# A helical minibinder against UPF0235 protein EYQ81_13020

An arginine on one of the target's strands was the most distinctive residue of this site, lying between acidic and aromatic side chains of the starting binder. The target was the UPF0235 protein EYQ81_13020 from Alphaproteobacteria, and the binder was an 82-residue miniprotein. All structures and judgments of binding here came from computation, and none was checked by experiment.

Target sequence: MPTFQLPFTIRGDRVRVLVRVTPKASRIEVSGTELGADGRTYLKVRVTTASENGKANRAVIKLLAKLWGAEVTLISGATARLKALVISGDATSQLRHLQEWLKQHQTGAH

Starting binder: SINVKEMIELLKEVLPKLALKIAESELAGDYEAADFYEEYYIKFQNMLEDLEAMLANGDPKADKVAADFYNKHKDFIEEELQ

Co-folded model of the target and the binder:
């Protein structure tokens, strides 16, 4: 799968993830991907709180860390809907893992 | 001072330039530069969406928010638009 269609890319020795948060949703979940105006793909994440507070950040980090089995760190967009995160672990192994994970979710019922 | 409509137009001009700088930095393997421009891109794109929503809702604070954002970032914006 071409890398421009993925919200994951290698930045130095770690994987960077782009996320767009939908606040005040009915449940916390990953809801797909979206092409941004910058030509880059963002992972869509729904949270139940407002996107501007620390609770939304913690919810996103907790959800993604659980889904991916890795530590997730916010590097940009702490008070905003668009966010950049980095993922712990070997970048090549994690990129492959996340790409496979996304393929399973893109082919799901949503 | 700049009003909300003028700031929206300015952001629409600057954001594609930032997107290009990110892509160029990534291609060059300059990840420090890519992270720098990406932080600005995310901040500016979020502000554009906020200002568009405020304008659509007739929010009386829209012009002040736009002016404050411009004043905070004007040297950067002017440099990128050269």
């Amino acid at each position: 799968m071409p890398t421009f269609q993925l919200p994951f890319t290698i930045r130095g020795d770690r994987v960077r993830v782009l996320v767009r948060v939908t606040p005040k949703a009915s449940r916390i979940e990953v809801s797909g991907t979206e092409l941004g105006a910058d030509g880059r793909t963002y992972l869509k994440v729904r949270v139940t709180t407002a996107s501007e507070n620390g609770k939304a950040n913690r919810a996103v980090i907790k959800l993604l860390a659980k889904l991916w089995g890795a530590e997730v760190t916010l590097i940009s967009g702490a008070t905003a809907r668009l966010k950049a995160l980095v993922i712990s672990g070997d970048a090549t192994s994690q990129l492959r893992h996340l790409q496979e994970w996304l393929k399973q979710h893109q082919t799901g019922a949503h | 001072s700049i009003n909300v409509k003028e700031m929206i137009e300015l952001l629409k001009e600057v954001l594609p330039k930032l997107a290009l700088k990110i892509a160029e930095s990534e291609l060059a393997g300059d990840y420090e530069a890519a992270d720098f421009y990406e932080e600005y891109y995310i901040k500016f794109q979020n502000m554009l969406e906020d200002l568009e929503a405020m304008l659509a809702n007739g929010d009386p604070k829209a012009d002040k928010v736009a002016a404050d954002f411009y004043n905070k970032h004007k040297d950067f914006i002017e440099e990128e638009l050269q």

That arginine, Arg11, shared the target's strands with Arg16, Arg20, Arg40 and Leu82, while Asp38 and Arg81 lay in loops. The binder met this surface mainly through helix 2. Each round made one mutation in the incumbent, the best design up to that point.

## Helix 2 against the target's strands

In round 1, Asp35→Trp was predicted to be highly advantageous and gave a new incumbent. The aspartate had formed a salt bridge with the target's Arg11, whereas the tryptophan lay against Arg11, Arg14, Arg16 and Val86. A broad indole ring can cover both guanidinium groups and nonpolar atoms, which probably outweighed the lost charge pair.

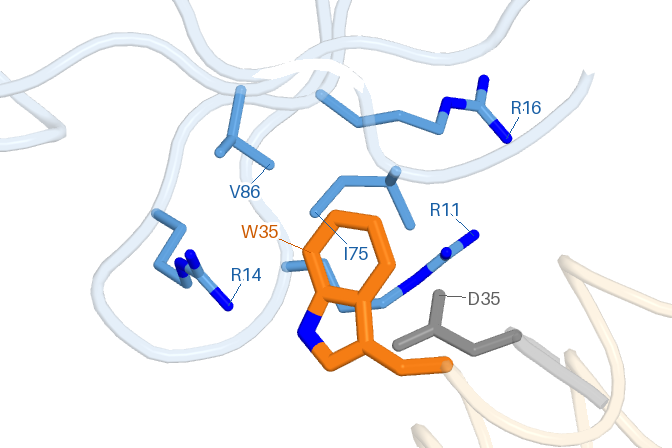
Asp35→Trp beside Arg11, Arg14, Arg16, Ile75 and Val86, with the old side chain gray, the new one orange and target residues blue. Each close-up shows one of several predicted models, with close polar atoms joined by dashes; the discussion ignores those that don't recur across predictions.

Round 2 introduced Gln45→Asn, which was expected to give a stronger binder and was also kept. The glutamine had touched the target's Asp38 and Leu82, and the asparagine retained only Leu82. However, binder Tyr41 and Ile42 now reached Leu82 too, suggesting that the shorter amide let the helix settle around this hydrophobic residue.

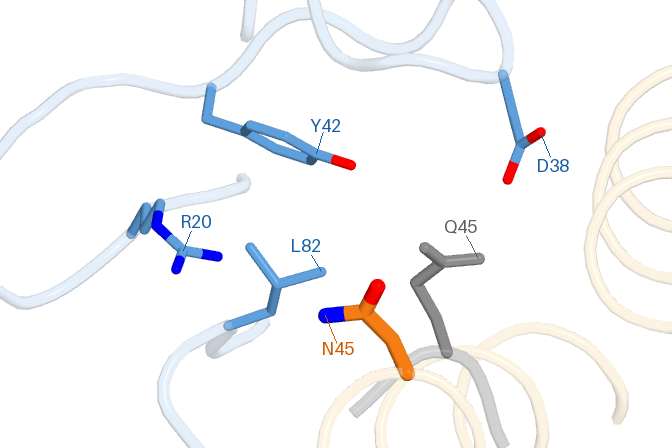
Gln45→Asn with the target's Arg20, Asp38, Tyr42 and Leu82.

Ala34→Phe, in round 3, was predicted to be very damaging. Both side chains touched the target's Arg11, but with the ring present, binder Glu38 lost its salt bridge to that arginine. The added bulk may have crowded Arg11 away from its partner.

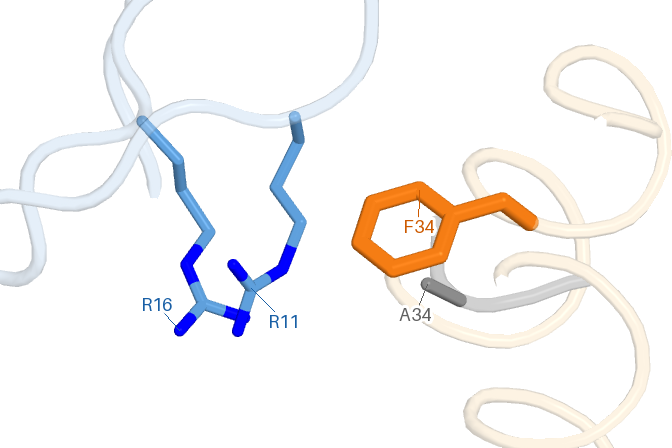
Ala34→Phe near the target's Arg11 and Arg16.

## The flanks of the interface

Round 4 tested Asp50→Glu, and the variant was expected to be a weaker binder. The aspartate had paired with the target's Arg81, but the glutamate found no stable partner, and binder Asn46 lost its hydrogen bonds to that residue. With the charge unchanged, the extra methylene had presumably misplaced the carboxylate.

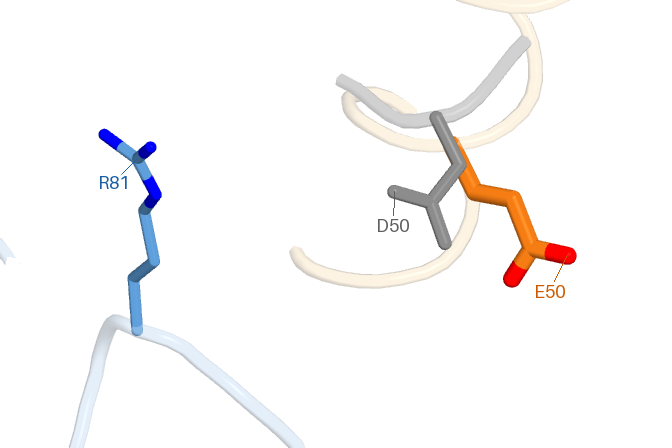
Asp50→Glu beside the target's Arg81.

Tyr31→Arg followed in round 5 and was predicted to be severely damaging. The tyrosine had rested against the target's Arg11 and Gly12, and the variant could not be placed reliably on the target. Losing a flat ring and bringing positive charge toward Arg11 were both plausible causes.

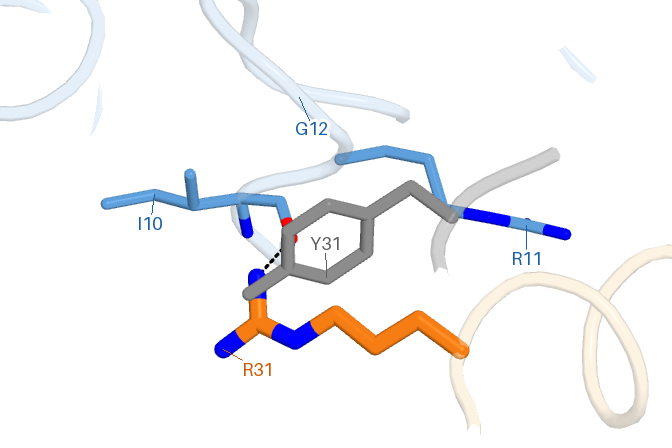
Tyr31→Arg with the target's Ile10, Arg11 and Gly12.

In round 6, Ala34→Gln was expected to yield a much weaker binder. Where the alanine had sat against the target's Arg11, the glutamine left the whole binding arrangement uncertain. Both an aromatic and a polar replacement had now fared badly, which pointed to limited room.

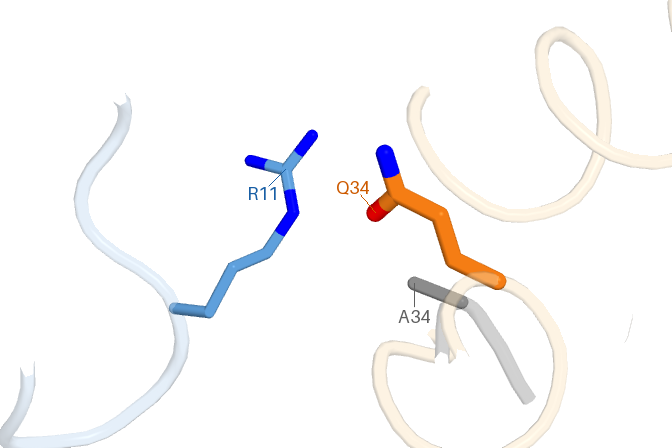
Ala34→Gln next to the target's Arg11.

Round 7 placed Leu15→His in helix 1, a mutation predicted to be strongly damaging. Either residue only grazed the target's Asp38, so direct contact explained little. Binder Tyr41 and Ile42 both lost the target's Leu82, hinting that the leucine had helped position helix 2 from within the binder.

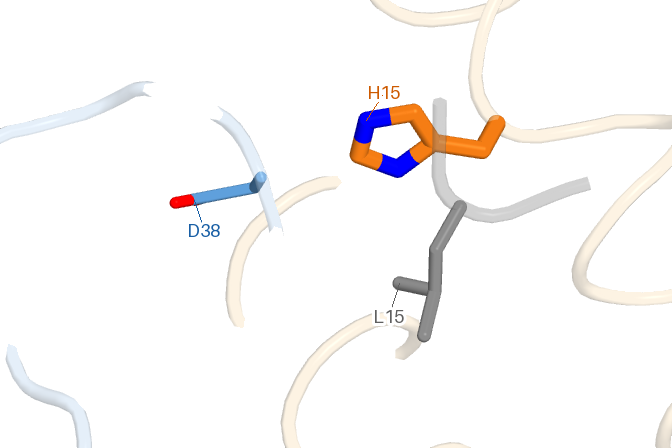
Leu15→His near the target's Asp38.

## The contact face of helix 2

A much weaker binder was expected from Ile42→Val in round 8. The isoleucine had nestled against the target's Ser76, Leu82 and Lys83, and with valine no dependable complex emerged. Valine is shorter by a single carbon, so the fit here appeared to require isoleucine's full reach.

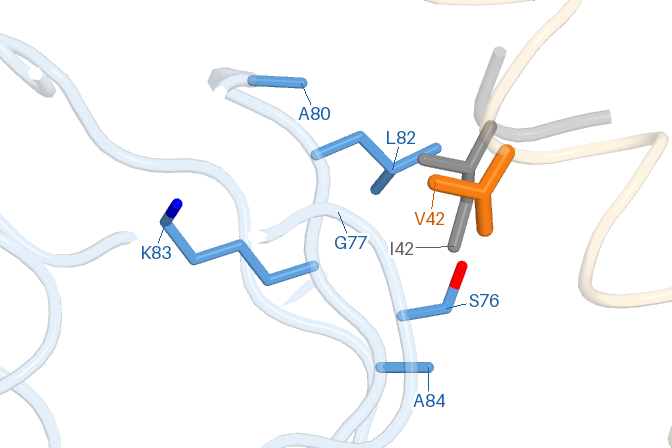
Ile42→Val among the target's Ser76, Gly77, Ala80, Leu82, Lys83 and Ala84.

Round 9 brought Glu49→Phe, which was predicted to be highly damaging. The glutamate had formed salt bridges with the target's Arg20 and Arg81, while the phenylalanine merely leaned on Arg81. Unlike at binder position 35, a ring apparently could not repay the loss of charge.

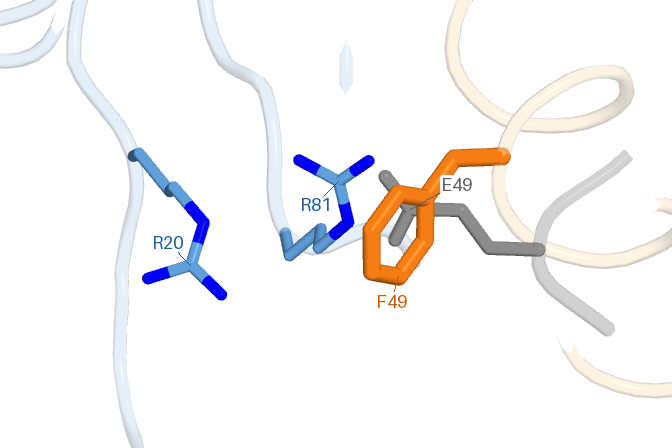
Glu49→Phe with the target's Arg20 and Arg81.

For Glu38→Tyr, in round 10, the prediction was a far weaker binder. The glutamate had joined the target's Arg11, Arg16 and Arg40 through salt bridges, and the tyrosine variant had no well-defined position on the target. A bulky neutral ring was probably ill suited to so positive a cluster.

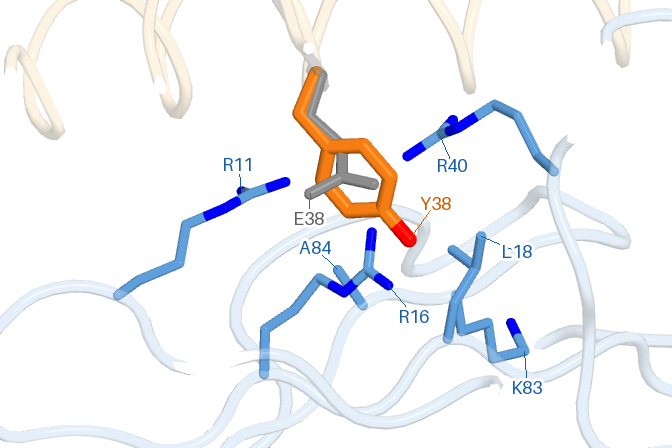
Glu38→Tyr, laid onto the earlier design's pose, with the target's Arg11, Arg16, Leu18, Arg40, Lys83 and Ala84.

## Around the target's Asp38

Pro16→Phe, made in helix 1 in round 11, was predicted to be very damaging. The proline had just brushed the target's Asp38, and the phenylalanine made no lasting contact. Binder Asn46 and Glu49 loosened their hold on the target's Arg81, but the contacts did not account for so large an effect.

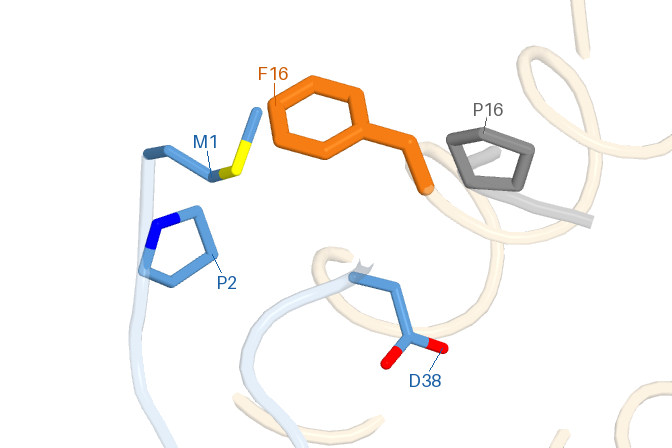
Pro16→Phe with the target's Met1, Pro2 and Asp38.

In round 12, Tyr41→Lys was expected to make a much weaker binder. The tyrosine had hydrogen-bonded to the target's Asp38 and lain against Arg40 and Leu82. Lysine still touched Asp38 and Arg40, but lost the hydrogen bond and Leu82. Its positive charge also came close to Arg40, where repulsion probably added to the cost.

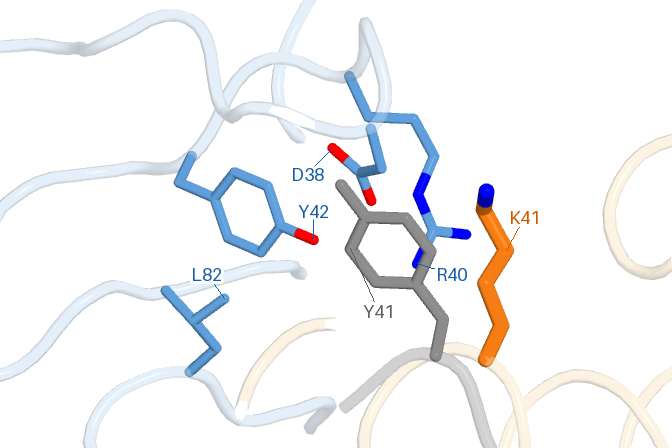
Tyr41→Lys beside the target's Asp38, Arg40, Tyr42 and Leu82.

## The arginine cluster

Round 13 tried Glu38→Gln, which was predicted to be severely damaging. Glutamine preserves the glutamate's size but cannot form its salt bridges with the target's Arg11, Arg16 and Arg40, and the modelled complex became unreliable. This implied that the charge itself mattered.

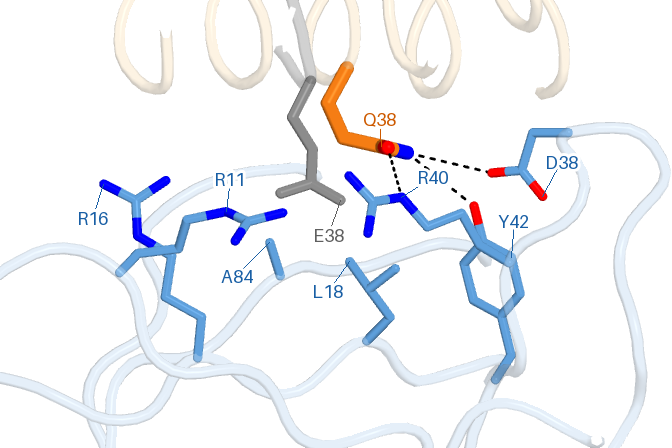
Glu38→Gln with the target's Arg11, Arg16, Leu18, Arg40 and Tyr42.

The variant of round 14, Glu26→Asn in helix 1, was expected to be a far weaker binder. The glutamate had supplied another salt bridge to the target's Arg11, and with asparagine the binder's placement was unresolved. Lost charge, shorter reach or both could have been responsible.

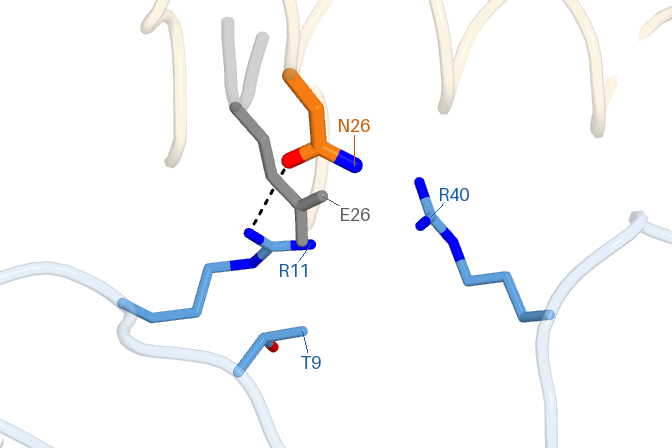
Glu26→Asn near the target's Thr9, Arg11 and Arg40.

Glu38→Asp, in round 15, was predicted to be highly damaging. The charge remained, yet no credible binding mode was found. Together with the tyrosine and glutamine variants, this suggested that bridging the target's Arg11, Arg16 and Arg40 took both a carboxylate and glutamate's length.

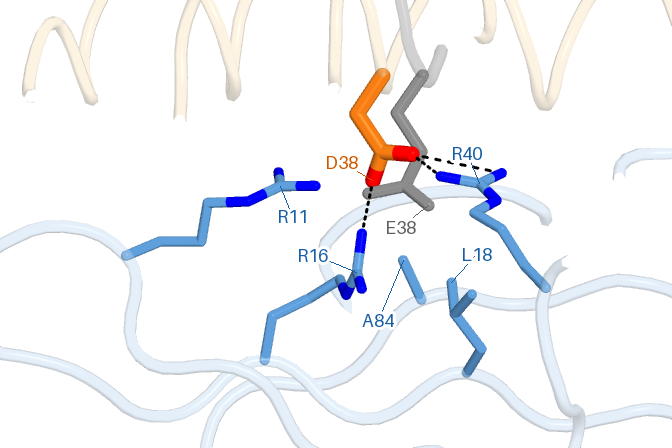
Glu38→Asp with the target's Arg11, Arg16, Leu18, Arg40 and Ala84.

## The Arg81 loop

In round 16, Asn46→Asp was predicted to be advantageous, and the variant became the incumbent. The asparagine had touched the target's Ala80 and hydrogen-bonded to the backbone and side chain of Arg81. Aspartate kept the Ala80 contact and backbone bonding while forming a salt bridge with Arg81. Adding charge with little change of shape probably explained the gain, although binder Tyr41 lost some contacts.

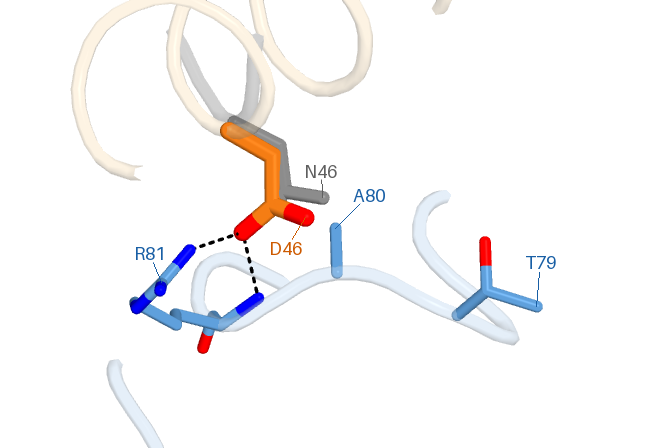
Asn46→Asp beside the target's Thr79, Ala80 and Arg81.

## What the target wants

The best design carried Asp35→Trp/Gln45→Asn/Asn46→Asp. Its interface was modelled with confidence, and it was expected to be a much stronger binder than the starting design.

Final binder: SINVKEMIELLKEVLPKLALKIAESELAGDYEAAWFYEEYYIKFNDMLEDLEAMLANGDPKADKVAADFYNKHKDFIEEELQ

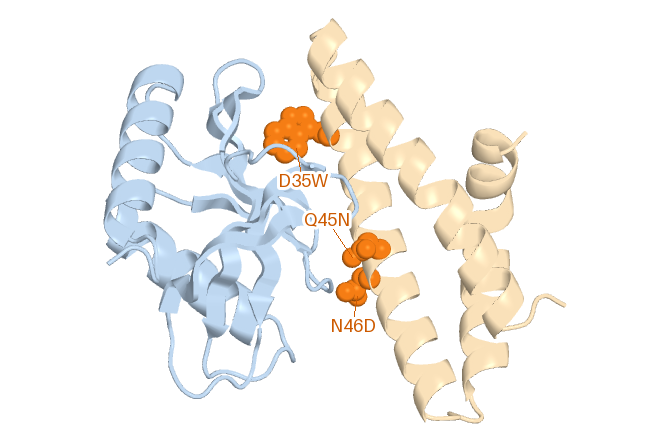
The final complex, with the target pale blue, the binder pale orange and side chains that differ from the start as orange spheres.

The predictions favored carboxylates of the proper length against the target's arginines. On the binder, that meant Glu26 and Glu38 at the cluster around Arg11, Glu49 between Arg20 and Arg81, and Asp46 and Asp50 at Arg81. They also favored aromatic rings at binder positions 31, 35 and 41, a small alanine at 34, and Ile42 with a compact Asn45 over the target's Leu82.

They disfavored positive charge at binder positions 31 and 41, bulk at 34, and neutral replacements for the bridging glutamates. Even shortening Glu38 or Ile42, or lengthening Asp50, was predicted to be damaging. Leu15 and Pro16 of helix 1 also appeared worth keeping, despite their slight contact with the target.